# Fitting a minibinder to an iron-sulfur protein

A proline sits in a loop of the target, a (2Fe-2S)-binding protein from Bacteroidota, just after a cysteine and just before a leucine and two histidines. An 83-residue helical minibinder was modelled against this spot and edited round by round. Every structure and binding effect described here was computed, not measured.

Target sequence: MSPIPREFEWHLISADPESIISKGTEIVEVNIAERKICITKWQEKWMAFQALCPHAGAPLKEGYIDSKGNVVCPLHHYKFCLSNGRNCTGQGYDMRVYPLEVRPEGLFLGIRKEGSK

Starting binder: SRRLLRQFKEIYKRLERIEKSGDHKEVRREKEKIYAYEAAEPLKPWIEDFLDMSEEERKRKLPSFMRAMKYSVRAHIKALENQ

Structure prediction before any mutation:
Amino acid sequence: MSPIPREFEWHLISADPESIISKGTEIVEVNIAERKICITKWQEKWMAFQALCPHAGAPLKEGYIDSKGNVVCPLHHYKFCLSNGRNCTGQGYDMRVYPLEVRPEGLFLGIRKEGSK
Amino acid sequence: SRRLLRQFKEIYKRLERIEKSGDHKEVRREKEKIYAYEAAEPLKPWIEDFLDMSEEERKRKLPSFMRAMKYSVRAHIKALENQ
């Protein structure tokens, strides 16, 4: 029986993750386990976050990544820290982030198992 | 309003010209023309944040910044056209 690492189910995003980010595109939206997930690479680290801005639901893939490691929502300019999802511009409306693992097979996304706390 | 709708459309045209130029310096050159529109008020903090970046960062970030600005303006246009 295989161990379950840290209460997550791991899903392959891409066997060749460098190919999913192209020149001029910083944020890619993928569909994993029936969820829309945004993927970006910042300072050589892969980052994953929810597809819709927690404030008003604008698609974060249409935003951009600033120099301080935040995704900036294109509608109301809210900034969310890529590493922990915290709203860096003010109060409330935190963004969900997801753990990623780089394995020999590719880039994997961690989704908490249903029923685990 | 119809005045705000016209203004957003004019802002969108300017953003398209800046994007097409590929030149981050055009954001600063066009800033005051954009700011002259009442409709530009929600964009001002974003433009100022971009202009506070280093030159190298502005060069690198221009495509994504312009995409986000255009998305925002287009969303306002859509909302006003649905009234």

At the start, the binder's third helix laid Trp46 against that proline, Pro74, and the target residues through His77, while binder Asp49 reached target His77 and Lys79. The fourth helix covered target Glu26, Tyr64 and their surroundings. Each round edited the best binder so far, the current lead.

## Round 1: Lys61Phe

Swapped into the starting binder, Lys61Phe impaired predicted binding. The lysine, on helix 4, had formed a salt bridge with target Glu26 and a hydrogen bond to the backbone of target Ile65. A phenyl ring can do neither, which may explain why no reliable pose emerged.

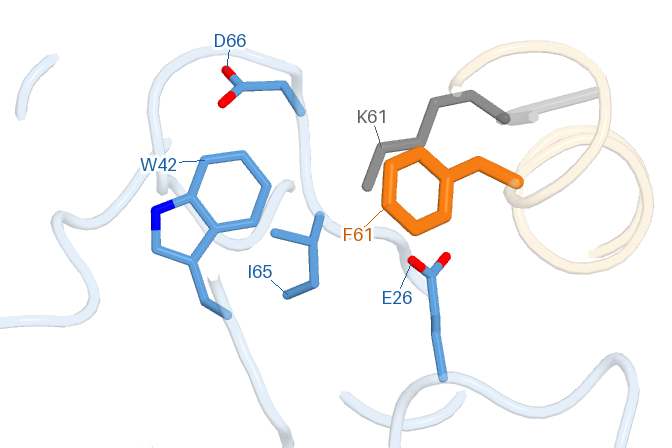
Lys61Phe, with the old side chain in gray, the new one in orange, and target Glu26, Trp42, Ile65 and Asp66 in blue. These views use one predicted model apiece and draw its polar contacts as dashes; some don't hold up in repeat predictions, and the text doesn't count them.

## Round 2: Glu57Ser and Ala68Pro

Introduced together, Glu57Ser and Ala68Pro were roughly neutral for predicted binding. On helix 4, the serine gave up glutamate's contact with target Ser67, and the proline kept alanine's contacts with target Gly63 and Tyr64 but not Pro74. Elsewhere, binder Asp49 traded its salt bridge for hydrogen bonding to target Ser67, among other shifts. Gains and losses may have cancelled, and neither edit was kept.

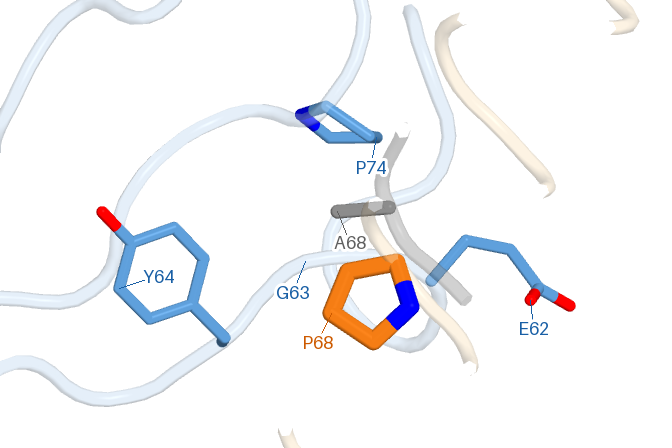
Ala68Pro beside target Glu62, Gly63, Tyr64 and Pro74.

## Round 3: Pro45Leu and Ala75Arg

For this binder, Pro45Leu with Ala75Arg hindered modelled binding. Pro45 on helix 3 had only grazed target His77, as had Ala75 on helix 4 with target Leu75. The edited binder's placement was uncertain, and such faint contacts do not explain the loss.

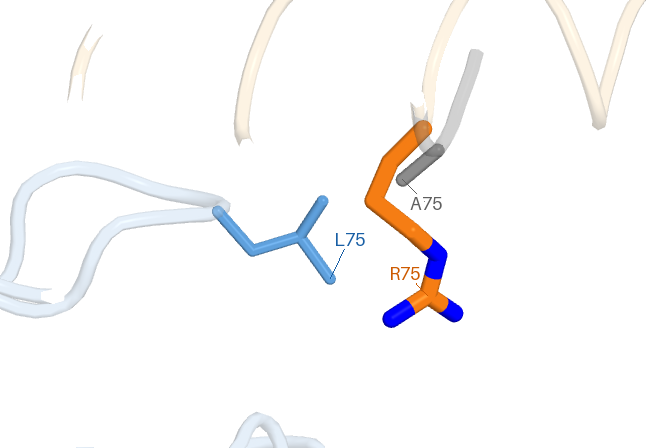
Ala75Arg near target Leu75.

## Round 4: Trp46Tyr

Trp46Tyr seemed to help predicted binding greatly. Tryptophan had rested on the target loop and hydrogen-bonded to His77. Tyrosine nestled against target Tyr64, Val72, Pro74 and His77, with hydrogen bonds to the backbone from Cys73 through His77. One hydroxyl is unlikely to hold all those bonds at once, but the slimmer ring probably set it among well-placed partners. This became the current lead.

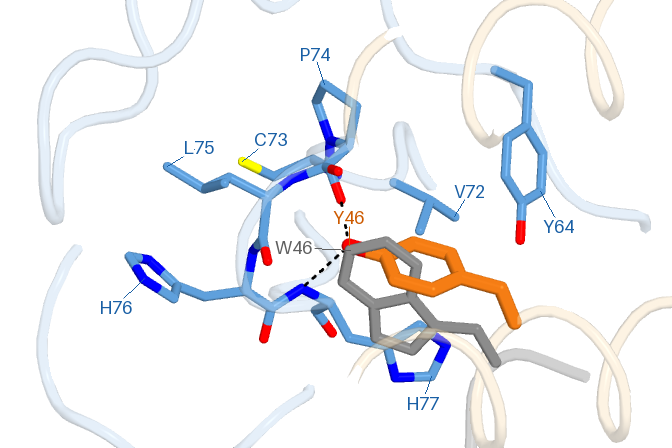
Trp46Tyr with target Tyr64 and the stretch from Val72 to His77.

## Round 5: Lys61His

As I read the prediction, Lys61His was a large loss for binding. Histidine is shorter than lysine and mostly uncharged, so it probably could not maintain the links to target Glu26 and Ile65. As with phenylalanine, the binder found no convincing seat.

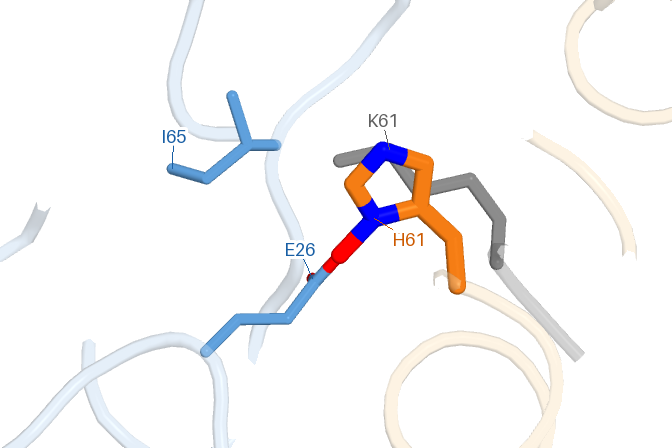
Lys61His beside target Glu26 and Ile65.

## Round 6: Asp49Asn and Ala68Pro

Had the current lead taken on Asp49Asn and Ala68Pro, the expected result would have been much weaker binding. No dependable complex emerged. Asparagine lacks the charge that paired with target Lys79, and proline can distort the helix facing target Gly63 and Tyr64. That proline was tolerated in round 2, which casts suspicion on Asp49Asn, although the surrounding sequence differed.

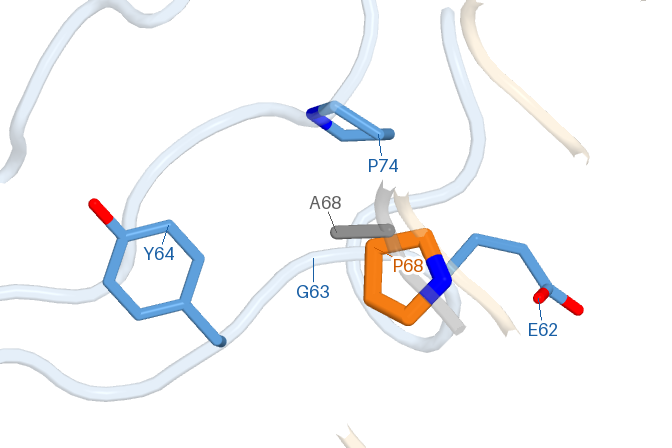
Ala68Pro facing target Glu62, Gly63, Tyr64 and Pro74.

## Round 7: Ser72Phe

Swapped into the current lead, Ser72Phe severely impaired predicted binding. The serine, on helix 4, had hydrogen-bonded to the backbone of target Pro74. Phenylalanine removed the donor and added bulk beside the loop, a plausible reason the pose became unreliable.

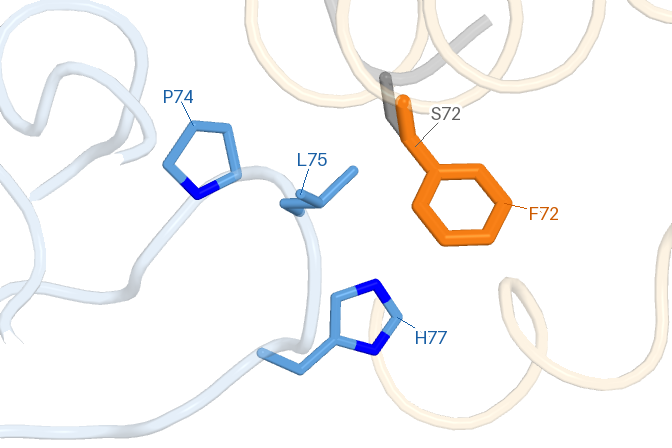
Ser72Phe near target Pro74, Leu75 and His77.

## Round 8: Ala68Gly and Ala75Ser

Introduced into this binder, Ala68Gly and Ala75Ser were a major setback for computed binding. Binder Ala68 had sat against target Gly63 and Tyr64, while Ala75 brushed target Leu75. Both replacements are less hydrophobic and less helix-friendly than alanine, so either could underlie the unresolved placement.

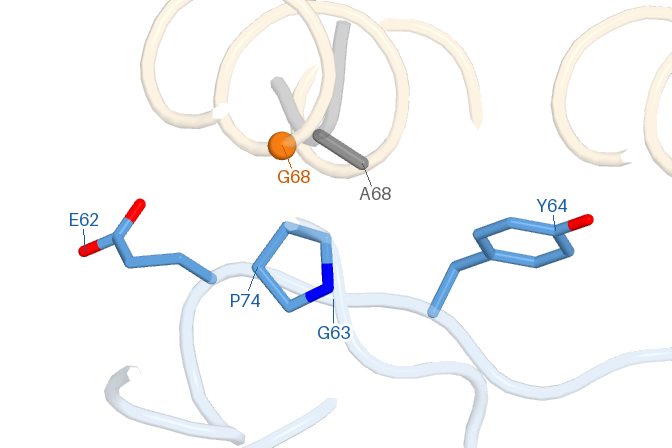
Ala68Gly opposite target Glu62, Gly63, Tyr64 and Pro74.

## Round 9: Asp49Glu, Met53Arg and Pro63Val

Together, Asp49Glu, Met53Arg and Pro63Val hindered predicted binding. The longer Glu49 kept the salt bridge to target Lys79, but lost the hydrogen bond to His77 and approached the target's like-charged Asp66. In a binder loop, Arg53 bonded to the backbone of target Ile65 and leaned on Asp66, where methionine had only skimmed target Tyr64. Val63 loosened the contact with target Gly24, and binder Pro45 and Tyr46 lost some packing. The blame could not be pinned on one edit.

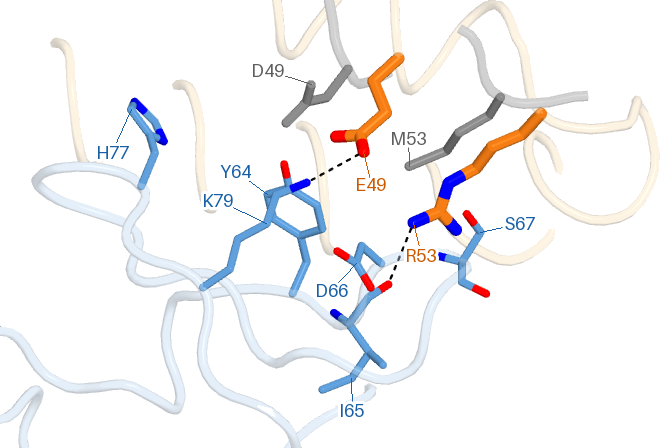
Asp49Glu and Met53Arg among target Tyr64, Ile65, Asp66, His77 and Lys79.

## Round 10: Glu57Lys

Glu57Lys appeared to hurt modelled binding badly. The glutamate had rested against target Ser67, and with lysine there was no trustworthy pose. Round 2 lost that contact at no net cost, so the charge reversal is a likelier cause, though the contacts do not show why.

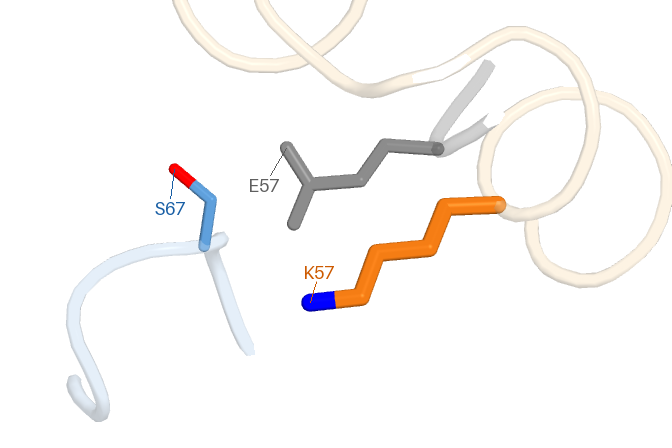
Glu57Lys next to target Ser67.

## Round 11: Ala68Ser

The way I see it, Ala68Ser was a heavy loss for predicted binding. Serine stayed against target Gly63 and added a hydrogen bond to the backbone of Glu62, but lost alanine's packing with target Tyr64. A hydroxyl is costly to take out of water, and the new bond apparently did not repay that cost or the lost packing.

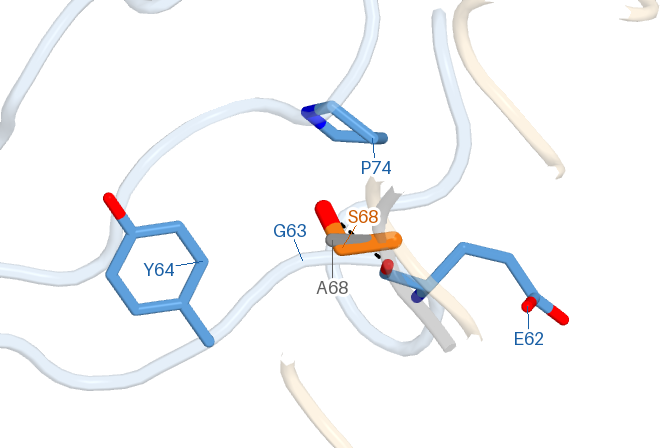
Ala68Ser with target Glu62, Gly63, Tyr64 and Pro74.

## Round 12: Glu57Pro and Arg67Asp

Adopting Glu57Pro and Arg67Asp would have meant a steep drop in predicted binding. In the current lead, Arg67 formed a salt bridge with target Glu62, which aspartate would tend to repel. Proline may also have disturbed helix 4. The complex was too uncertain to separate these effects.

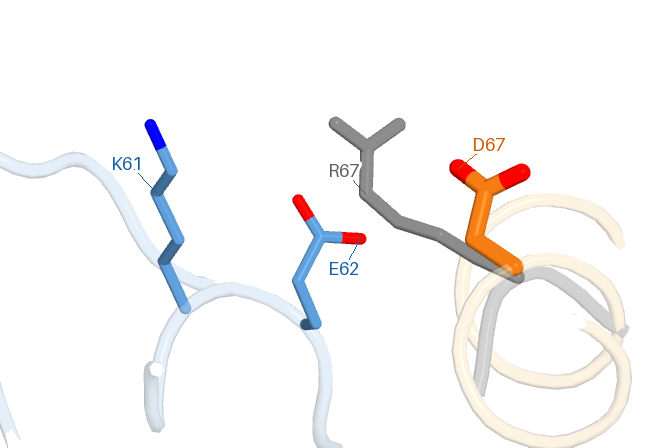
Arg67Asp near the target's Lys61 and Glu62.

## Round 13: Gln7Glu, Arg29Lys and Phe65Met

Swapped into the current lead, Gln7Glu, Arg29Lys and Phe65Met strongly boosted predicted binding. Positions 7 and 29, on helices 1 and 2, had no lasting target contact before or after. On helix 4, flexible Met65 settled against target Tyr64, which phenylalanine had scarcely reached in the preceding lead, and binder Asp49 gained a hydrogen bond to the same tyrosine. Packing with target Val72 and Ser67 lapsed. The visible gains centred on Tyr64, but no edit was tested alone. All three were carried forward.

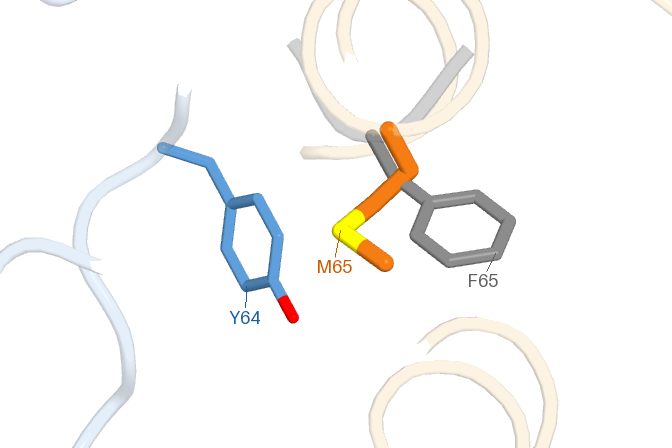
Phe65Met beside target Tyr64.

## Round 14: Met65Val and Ser72Asn

Introduced as a pair, Met65Val and Ser72Asn were an improvement for computed binding. Valine preserved the packing with target Tyr64, though binder Asp49 lost its bond there. Ser72 had by then only a glancing contact with target Pro74 and Leu75, whereas asparagine hydrogen-bonded to the backbone of both. Its longer reach and amide donor plausibly suited the loop, though valine may have contributed. Both edits joined the current lead.

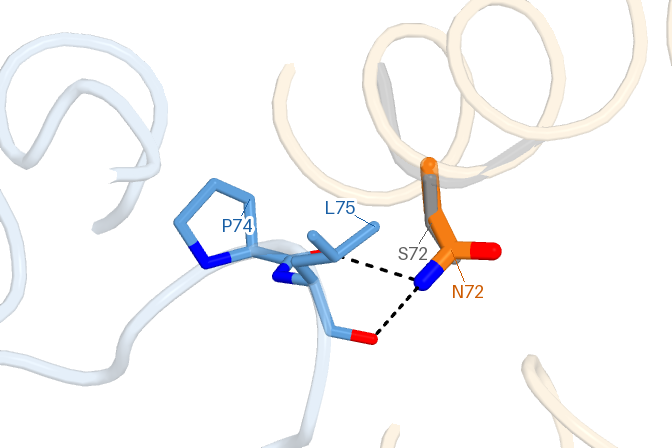
Ser72Asn alongside target Pro74 and Leu75.

## Round 15: Arg67Asn and Asn72Phe

For this binder, Arg67Asn with Asn72Phe sharply hindered predicted binding and left no credible pose. Arg67 had been making only light contact with target Glu62, while Asn72 held the backbone of target Pro74 and Leu75. Phenylalanine cannot make those bonds, and its result alone in round 7 makes it the likelier cause.

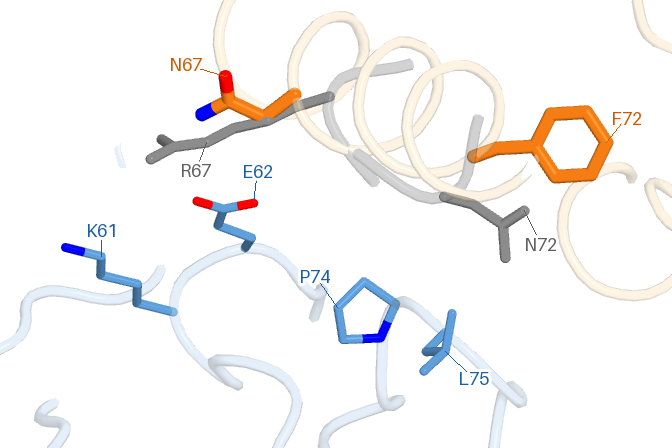
Arg67Asn and Asn72Phe with the target's Lys61, Glu62, Pro74 and Leu75.

## Round 16: Pro45Glu, Tyr46Asp and Ala68Phe

Pro45Glu, Tyr46Asp and Ala68Phe seemed to hurt modelled binding severely. Acids replaced the proline resting on target His77 and the tyrosine gripping the loop, while a large ring replaced the methyl against target Tyr64. Lost packing, buried charge or crowding could each explain why the binder could not be placed reliably.

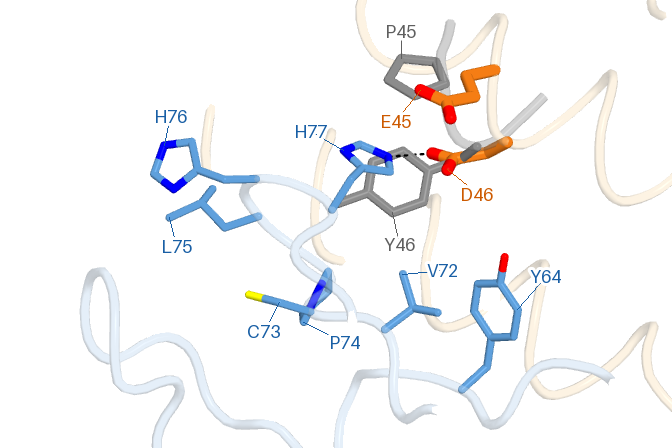
Tyr46Asp and Pro45Glu with target Tyr64 and Val72 through His77.

## Round 17: Lys61Ala and Val65Lys

By my reading, Lys61Ala with Val65Lys was a large loss for predicted binding. Alanine gave up the salt bridge to target Glu26 and the backbone bond to Ile65. Lys65 still lay against target Tyr64 but brought a charge to that contact. Binder Tyr46 also lost its bond to target His76, and new packing with target Gly24 and Gly63 did not compensate. Rounds 1 and 5 point toward the missing Lys61, without clearing Val65Lys.

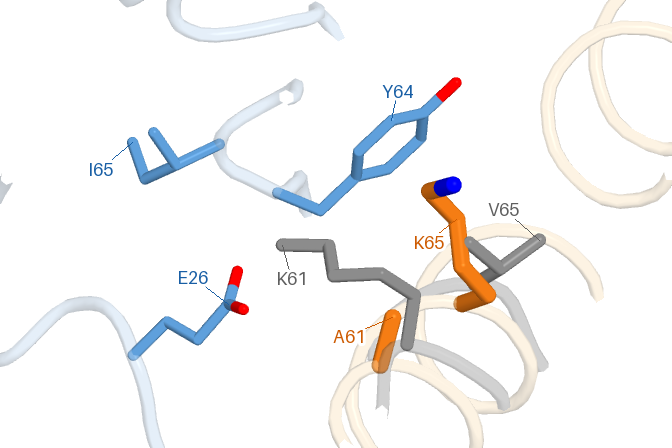
Lys61Ala and Val65Lys near target Glu26, Tyr64 and Ile65.

## The final design

The best design came from round 14, with far better predicted binding than the start and a confidently modelled interface. It carried Gln7Glu, Arg29Lys, Trp46Tyr, Phe65Val (by way of methionine) and Ser72Asn.

Final binder: SRRLLREFKEIYKRLERIEKSGDHKEVRKEKEKIYAYEAAEPLKPYIEDFLDMSEEERKRKLPSVMRAMKYNVRAHIKALENQ

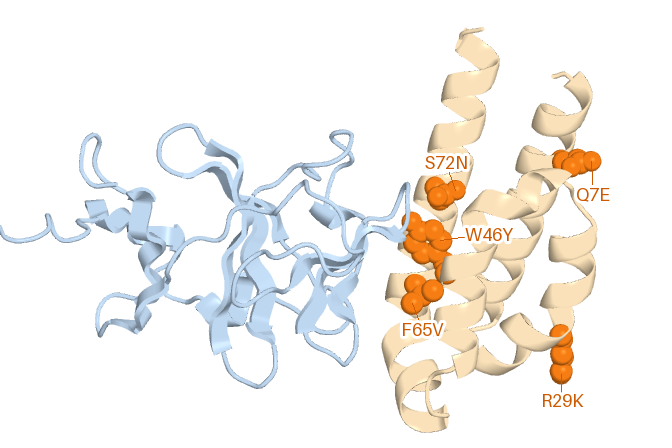
The final complex, with the target in pale blue, the binder in pale orange and side chains that differ from the start as orange spheres.

## What this target wants

The predictions favored hydrogen bonds to the backbone of the target's Pro74 loop. Tyrosine at binder position 46 gave the only gain traced to a single edit, and asparagine at 72 engaged the same loop, with binder Pro45 and Tyr71 packing nearby.

They also favored complementary charges: binder Lys61 against target Glu26, assisted by a hydrogen bond from binder Ser64, and binder Asp49 against target Lys79 and His77. Every variant that replaced this lysine or aspartate fared worse. Against target Tyr64, the best designs used modest nonpolar side chains, valine or methionine at 65 and alanine at 68.

The predictions argued against phenylalanine at binder position 72, lysine at 57 and serine at 68, where a new hydrogen bond appeared to be a poor trade for close nonpolar packing.